Designing a nanobody against a mouse PDZ domain

A histidine stands at the start of a helix, facing a neighbouring strand across a groove. It marks the site in question on our target, PDZ domain containing protein 1 from the mouse. The binder is a nanobody of 125 residues. All structures and effects on binding described here are model predictions, and experiments might show something different.

Target sequence: GSSGSSGRVVVIKKGSNGYGFYLRAGPEQKGQIIKDIEPGSPAEAAGLKNNDLVVAVNGKSVEALDHDGVVEMIRKGGDQTTLLVLDKEAESIYSLSGPSSG

Starting nanobody: QVQLVESGGGVVQPGRSLRLSCAASGSSISNYFMGWYRQAPGKQRELVASISSSGRSTNYADSVKGRFTISRDNSKNTMYLQMNSLKPEDTAVYYCYAYKVSDYTRIKGPFIEYWGQGTQVTVSS

This is the structural model for those sequences.
């Protein structure tokens, strides 16, 4: 559809038990990866997926931040966080745009 | 659990410098996100600066950018705030804070933060 359809915006409202997901630092501290989404949580209901790569929080790029920095942006964002994420499949498709590898 | 004690506050003239220290005990700060808040009389507490456990991510309030520098020395279990070009508007009680972090963090409220008792900074002629 739209041009640049590489990412998804996920808006998550905090429940009584938080958002219901974990962040793990990616390889070489590159990016933050969504892990262990809790069943029945706001994160699950909002469509967040395990292994999503977080690229922005509340409209601000997190590419230059380490794990703590991204955690802080989410934790201090009030009762809601807006994440721009790339899923594993979309990231792989972009990585395969060069040499073919079936 | 970590306990935090601030020091280095005082009364200084405008344009001068102070260096605040936040000494930690009870735990190593190597696994803690840390920062400084300040509160002036009659105002709400506001973020001044923050620093990630590795020191790689820092953040500053717009009012202090270019004048204040946050740093940490994990081997001395201490965080610092170098405050240059101080202005009367910087007069406040300064508090350090910390919370524990890891490479694998559950994003779940509420947050558990540890706070110092504060140190007074007064910028006055």
């Amino acid at each position: 559809g739209s041009s640049g359809s590489s990412g998804r915006v996920v808006v998550i409202k905090k429940g009584s038990n938080g958002y219901g997901f974990y962040l793990r630092a990616g390889p070489e501290q590159k990016g933050q990866i969504i892990k262990d989404i809790e069943p029945g949580s706001p994160a699950e209901a909002a469509g967040l997926k395990n292994n999503d790569l977080v690229v922005a929080v509340n409209g601000k790029s997190v590419e230059a931040l380490d794990h703590d920095g991204v955690v802080e942006m989410i934790r201090k964002g009030g009762d809601q966080t807006t994440l721009l994420v790339l899923d594993k499949e979309a990231e792989s498709i972009y990585s395969l745009s060069g040499p073919s590898s079936g | 659990q970590v306990q935090l004690v601030e020091s280095g506050g005082g009364v200084v003239q405008p344009g001068r410098s102070l260096r605040l220290s936040c000494a930690a005990s009870g735990s190593s700060i190597s696994n803690y996100f840390m920062g400084w808040y300040r509160q002036a009389p009659g105002k709400q507490r506001e973020l001044v600066a923050s620093i990630s456990s590795s020191g790689r991510s820092t953040n500053y309030a717009d009012s202090v950018k270019g004048r204040f520098t946050i740093s940490r020395d994990n081997s001395k279990n201490t965080m610092y705030l170098q405050m240059n070009s101080l202005k009367p508007e910087d007069t406040a009680v300064y508090y350090c804070y910390a919370y524990k972090v890891s490479d694998y963090t559950r994003i779940k409220g509420p947050f558990i933060e540890y706070w110092g008792q504060g140190t007074q900074v007064t910028v006055s002629s």

Residues are numbered sequentially along each chain, with no antibody numbering scheme. The histidine is the target's H67. In the starting model, the binder's CDR3 loop runs along the target strand from F21 to A25, while its CDR2 meets the target's acidic D66 and D68. Each candidate makes one swap in the incumbent, the best binder so far, and is compared with it.

Is F33→Y, in CDR1, an upgrade?

Result: No, the prediction is more of a sidegrade. Both rings rest against the target's D68 and E72, and the added hydroxyl finds no new partner. Elsewhere, a hydrogen bond from the binder's framework Y37 to the target's K76 disappears. The starting design remains the incumbent.

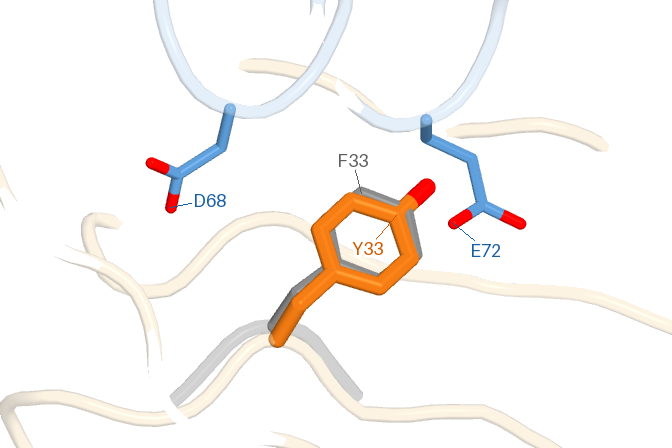
F33→Y beside the target's D68 and E72, with the old side chain in gray, the new one in orange and target residues in blue. These views use one predicted model apiece and draw its polar contacts as dashes; the text goes by what most predictions agree on, which may be fewer bonds.

Does the D103→M candidate, altered in CDR3, lose or gain affinity relative to the incumbent?

Result: It gains predicted affinity. Aspartate pairs its backbone with that of the target's A25. Methionine keeps this pairing and also lies against A25, so a flexible, nonpolar side chain seems to suit the spot better than a short, charged one. The binder's Y37 again loses its bond to the target's K76, yet this candidate becomes the incumbent.

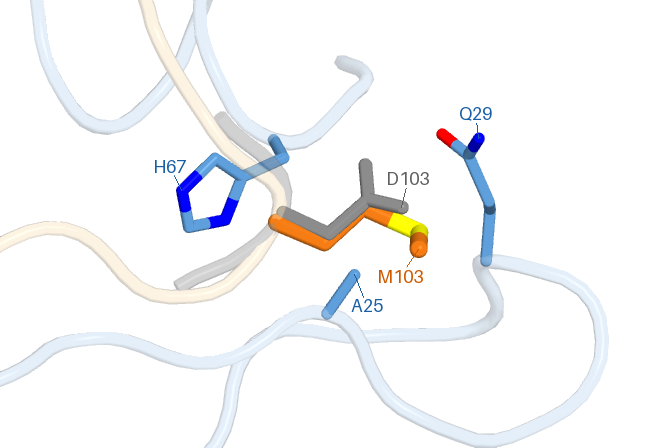
D103→M with the target's A25, Q29 and H67.

How would S53→T, in CDR2, change the binder's engagement with the target?

Result: It weakens predicted engagement. Serine hydrogen-bonds to the target's D68 through both backbone and side chain. Threonine also has a hydroxyl, but its extra methyl may disturb that close arrangement. The candidate cannot be placed reliably on the target, so this is only an inference. S53 stays.

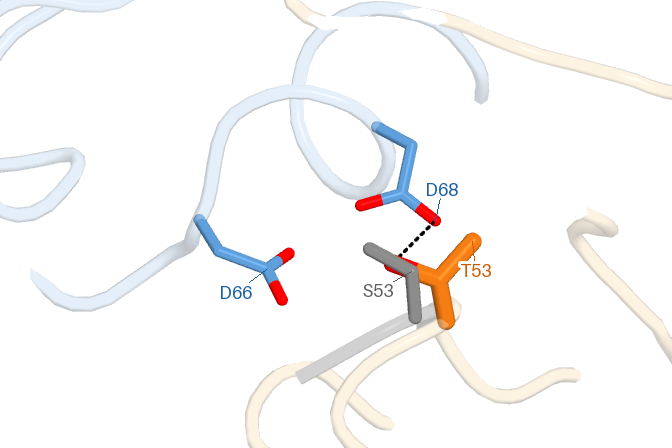
S53→T near the target's D66 and D68.

Is F33→L, in CDR1, an upgrade?

Result: No, a predicted downgrade, with an uncertain binding position. Phenylalanine and tyrosine both cover the target's D68 and E72, whereas leucine is just as nonpolar as phenylalanine but smaller and branched. A flat aromatic face is probably what this stretch of helix suits, and F33 is kept.

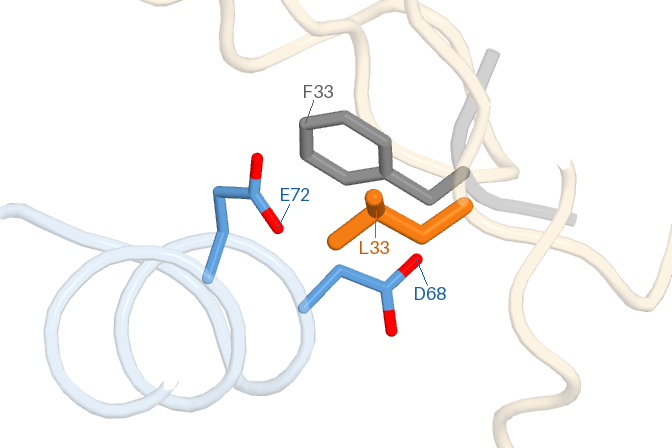
F33→L beside the target's D68 and E72.

Is affinity lost or gained with V101→K in CDR3?

Result: A great deal is lost in the prediction. Valine sits against the target's D68, so a lysine might look like a natural partner for that acid. Yet the model finds no dependable placement for the candidate. A long, charged chain may be hard to accommodate where compact valine fits, and the swap is dropped.

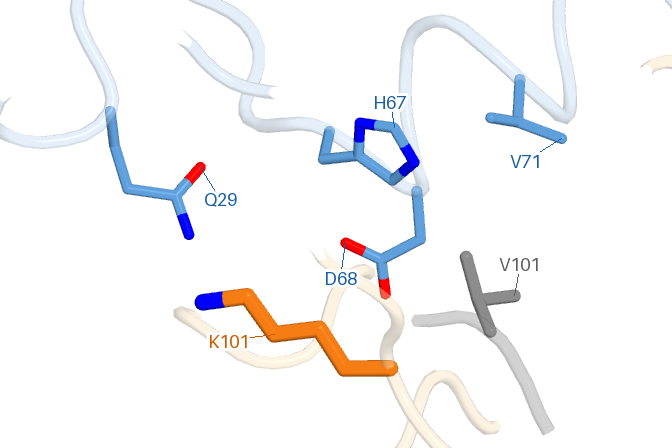
V101→K among the target's Q29, H67, D68 and V71.

What would T105→A, in CDR3, do to engagement?

Result: It sharply weakens computed engagement, and the binder's placement becomes doubtful. Threonine pairs its backbone with the target's L23, hydrogen-bonds to H67 and touches V71. Alanine could still make the backbone bond, but it lacks the hydroxyl and the branch, which suggests that the side chain itself matters. T105 stays.

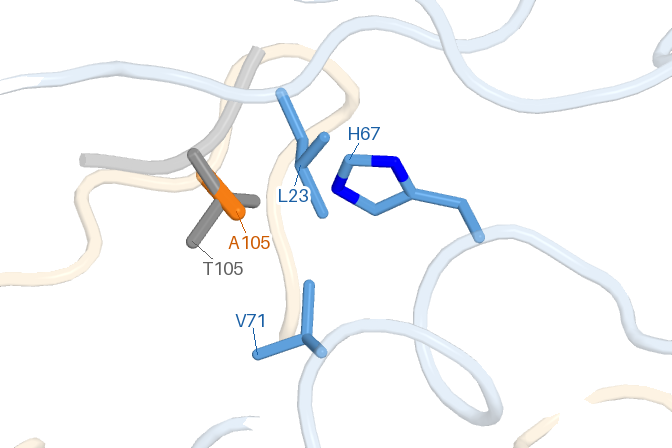
T105→A with the target's L23, H67 and V71.

Is K108→P, further along CDR3, an upgrade?

Result: Yes, a large predicted upgrade. Lysine touches only the target's G18, while proline nestles against K14, G18 and Y19 in the loop at the end of the groove. Its ring may also hold CDR3 in a helpful shape, and the swap removes a positive charge near the target's K14. The incumbent now carries D103→M/K108→P.

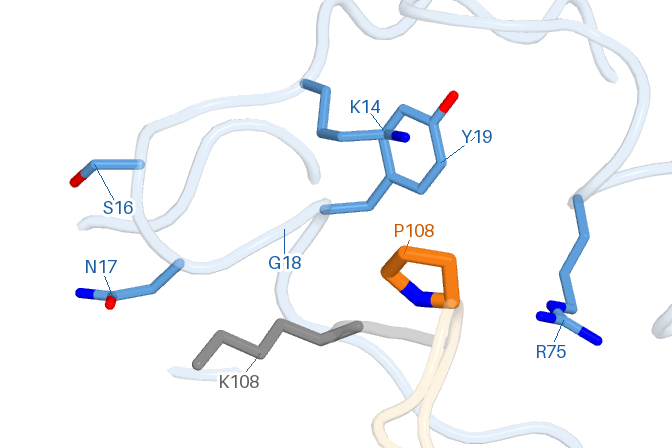
K108→P by the target loop containing K14, G18 and Y19.

Does S52→H, in CDR2, lose or gain affinity against the incumbent?

Result: It loses heavily in predicted affinity. The small serine hydrogen-bonds to the target's D66. Histidine can form hydrogen bonds too, but its ring needs much more room. No trustworthy complex emerges, so crowding is a plausible but unconfirmed cause. S52 is retained.

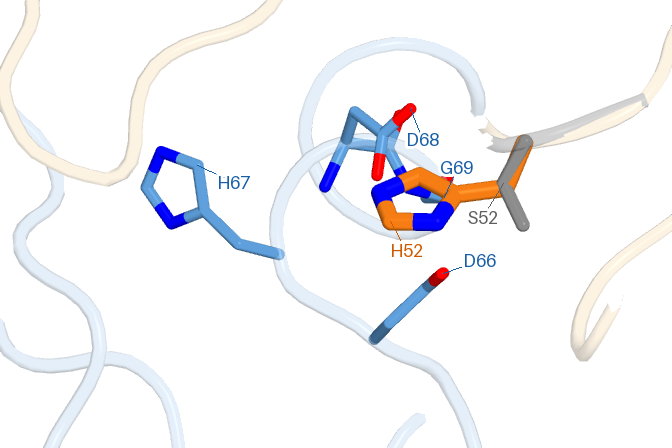
S52→H laid onto the earlier design's pose, near the target's D66, H67, D68 and G69.

How would T105→P, in CDR3, alter engagement with the target?

Result: It greatly weakens predicted engagement, leaving no convincing binding position. Like alanine, proline has no hydroxyl to offer the target's H67. It also lacks the backbone amide hydrogen used in strand pairing, which could upset the link to the target's L23. The incumbent keeps its threonine.

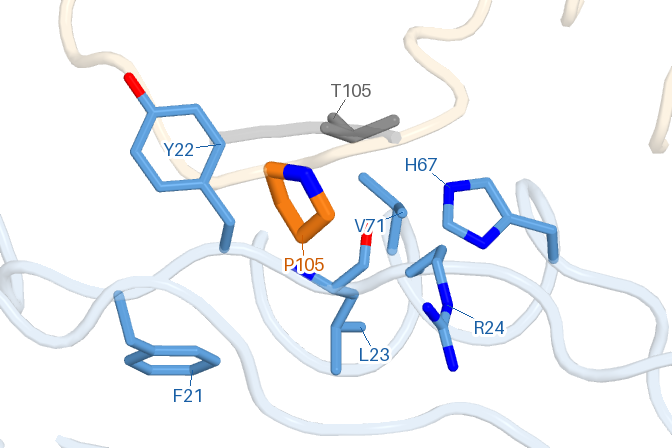
T105→P laid onto the earlier design's pose, with the target's F21 to R24, H67 and V71.

Is S52→Y, in CDR2, an upgrade?

Result: No, a steep downgrade in the prediction, and the model cannot settle on a complex. Tyrosine carries a hydroxyl, as serine does, but at the far end of a large ring, where it is unlikely to reproduce the bond to the target's D66. As with histidine, space seems to be the difficulty. The swap is set aside.

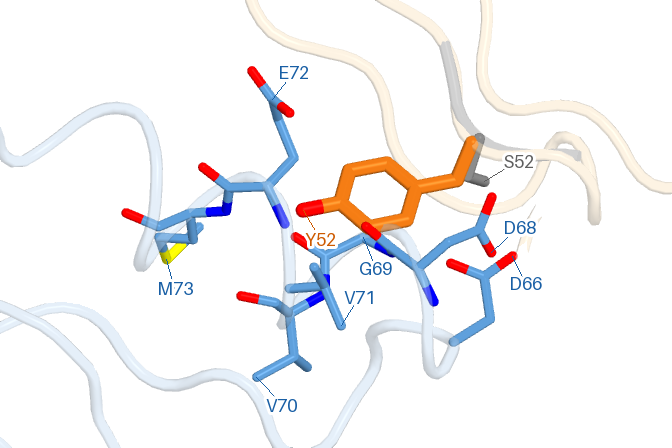
S52→Y laid onto the earlier design's pose, beside the target's D66 and D68 to M73.

Would Y104→E, in CDR3, lose or gain affinity?

Result: It loses predicted affinity. Tyrosine lies over the target's Y22 and R24 and hydrogen-bonds to D36. Glutamate still touches Y22 and R24 and even forms a salt bridge with R24, but it puts a negative charge close to D36. The binder's M103 also loses contact with the target's H67. The salt bridge apparently cannot repay these costs, so Y104 stays.

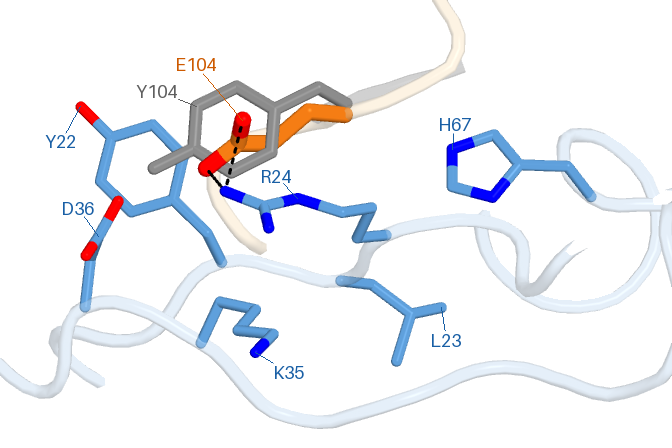
Y104→E with the target's Y22, R24, K35 and D36.

How would Y97→N, at the base of CDR3, change engagement?

Result: It leaves predicted engagement about the same. Neither tyrosine nor asparagine keeps a steady contact with the target, which probably explains why such a change in size matters so little. The incumbent is unchanged.

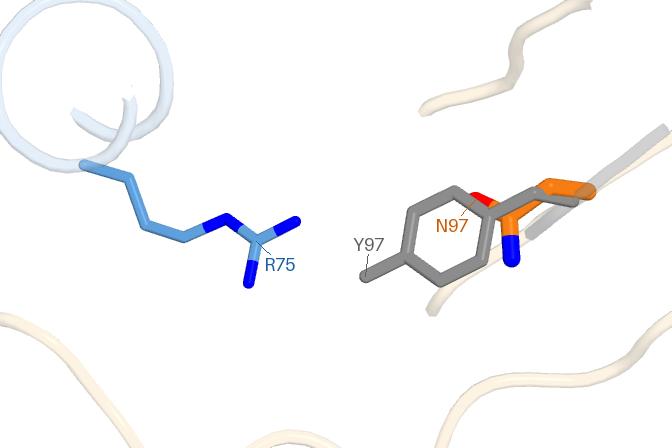
Y97→N with the target's R75.

Is I107→W, in CDR3, an upgrade?

Result: No, a severe predicted downgrade. Isoleucine fills a hydrophobic pocket lined by the target's Y19, F21, L23, V71 and I74, and its backbone pairs with F21. Tryptophan is hydrophobic too, but its double ring is probably too big for the pocket. The candidate has no reliable docked position, and I107 is kept.

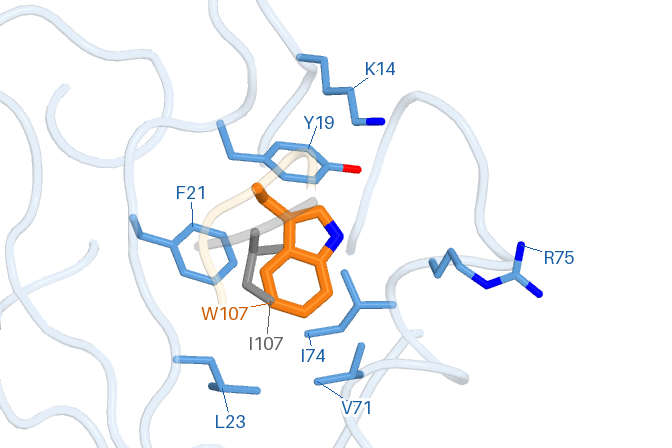
I107→W among the target's Y19, F21, L23, V71 and I74.

Does the S102→D candidate, changed in CDR3, lose or gain affinity?

Result: Neither, as far as the prediction can tell. This position hydrogen-bonds to the target's H67 through its backbone, and aspartate does so just as serine does. The side chain seems to contribute little, and the incumbent stands.

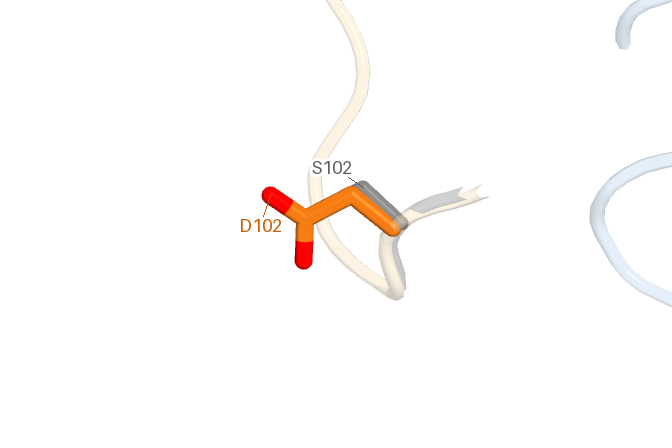
S102→D, with no target residue close enough to be drawn.

What would S52→V, in CDR2, do to the binder's engagement?

Result: It leaves computed engagement roughly unchanged. Valine gives up the hydrogen bond to the target's D66 but leans on D68, and the binder's R56 gains a salt bridge with D66. Set beside histidine and tyrosine, this suggests that small size matters more here than the hydroxyl. With no clear gain, S52 stays.

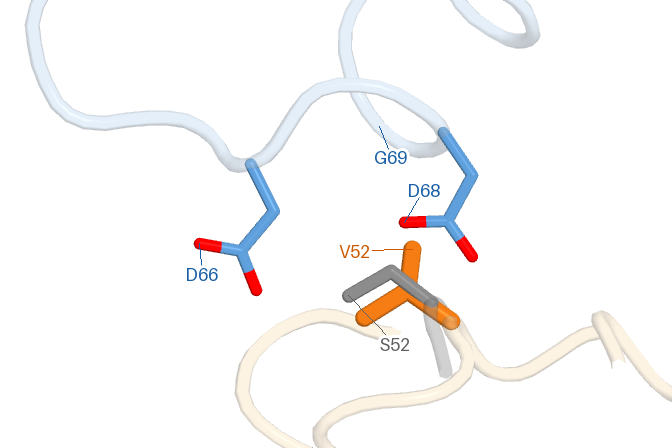
S52→V near the target's D66, D68 and G69.

Is R56→Y, in CDR2, an upgrade?

Result: No, a large predicted downgrade. Arginine lies against the target's D66, while tyrosine only grazes A64 and D66. Losing both a close contact and a positive charge beside an acidic patch is the likely cost. The incumbent keeps R56.

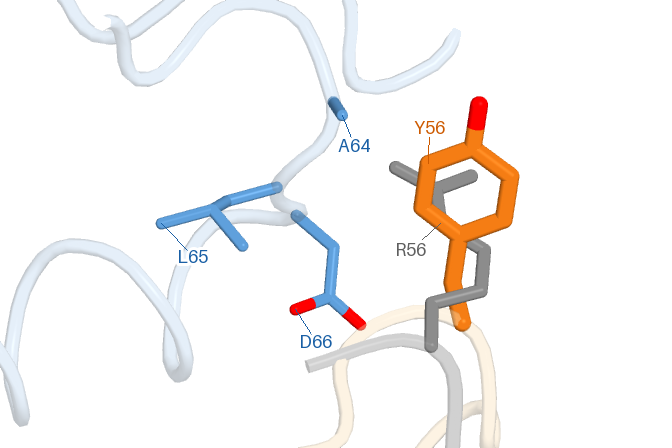
R56→Y with the target's A64, L65 and D66.

Is affinity lost or gained with S57→Y, also in CDR2?

Result: It is gained, according to the model. Serine hydrogen-bonds to the backbone and side chain of the target's D66. Tyrosine gives up those bonds and spreads across the target's L65, G69, E72 and M73, while the binder's S52 picks up contact with D68. Glycine has no side chain, so G69 probably leaves room for a ring to cover this partly nonpolar surface. The incumbent becomes D103→M/K108→P/S57→Y.

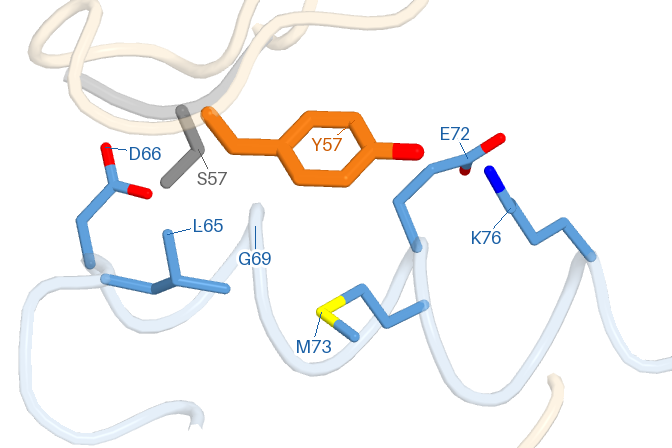
S57→Y with the target's L65, D66, G69, E72 and M73.

How would S52→R, in CDR2, change engagement with the target?

Result: It weakens predicted engagement drastically, and the binder can no longer be placed with confidence. Serine now bonds to the target's D66 and touches D68, both tempting partners for a positive charge. But arginine is large, like histidine and tyrosine, and the likeliest reading is that it does not fit. S52 remains.

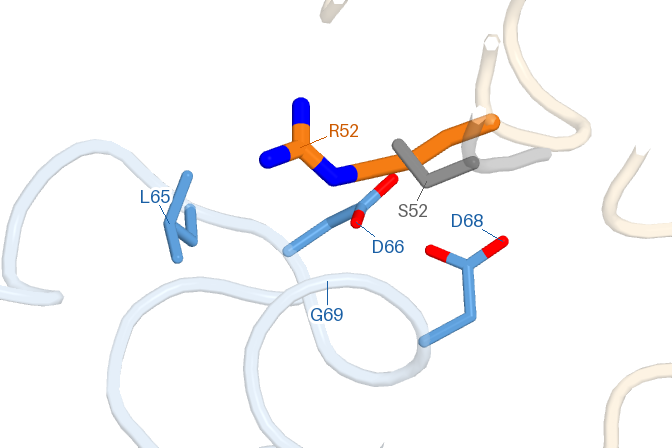
S52→R near the target's L65, D66, D68 and G69.

Is P110→N, in CDR3, an upgrade?

Result: Yes, a predicted upgrade. Neither residue is in steady contact with the target, so the contacts do not explain the gain. Freeing the backbone from proline's constraint might let the loop settle better, but that is conjecture. This candidate becomes the incumbent.

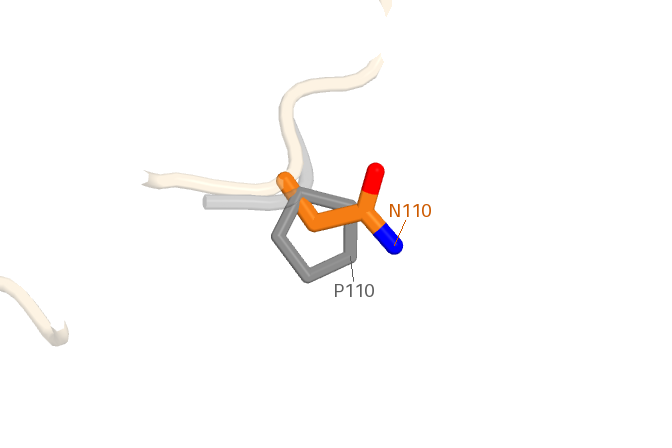
P110→N, with no target residue near enough to be drawn.

The best design overall carries S57→Y/D103→M/K108→P/P110→N. It is predicted to bind far better than the starting nanobody, and its interface is modelled with confidence.

Final nanobody: QVQLVESGGGVVQPGRSLRLSCAASGSSISNYFMGWYRQAPGKQRELVASISSSGRYTNYADSVKGRFTISRDNSKNTMYLQMNSLKPEDTAVYYCYAYKVSMYTRIPGNFIEYWGQGTQVTVSS

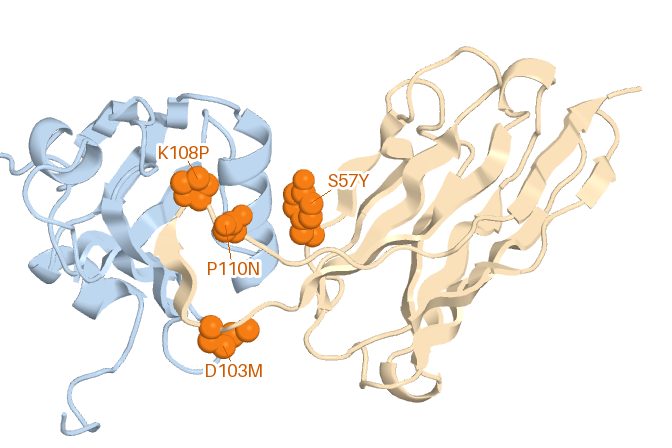
The whole final complex, with the target in pale blue, the binder in pale orange and the side chains that differ from the start as orange spheres.

So what does this target want? The predictions favor a CDR3 that pairs its backbone with the target strand, through binder positions 103, 105 and 107. They favor threonine at 105, bonded to the target's H67, and isoleucine at 107, filling the hydrophobic pocket. Around that core, the binder does best with compact valine at 101, methionine at 103 against the target's A25, tyrosine at 104 over the target's Y22 and R24, and proline at 108 against the target's K14, G18 and Y19. Asparagine is preferred to proline at 110, for reasons that remain unclear.

Along the target's helix, the predictions favor an aromatic ring at binder position 33, a small residue at 52, serine at 53 for the target's D68, arginine at 56 beside the target's D66, and tyrosine at 57 over the target's G69 and M73. Binder positions 97 and 102 tolerate the swaps tried.

The predictions argue against bulk at binder positions 52 and 107, against even an added methyl at 53, and against giving up the threonine at 105 or the arginine at 56. They also warn against choosing a residue on charge alone: arginine at 52, lysine at 101 and glutamate at 104 each have an opposite charge nearby on the target, and each lowers predicted affinity.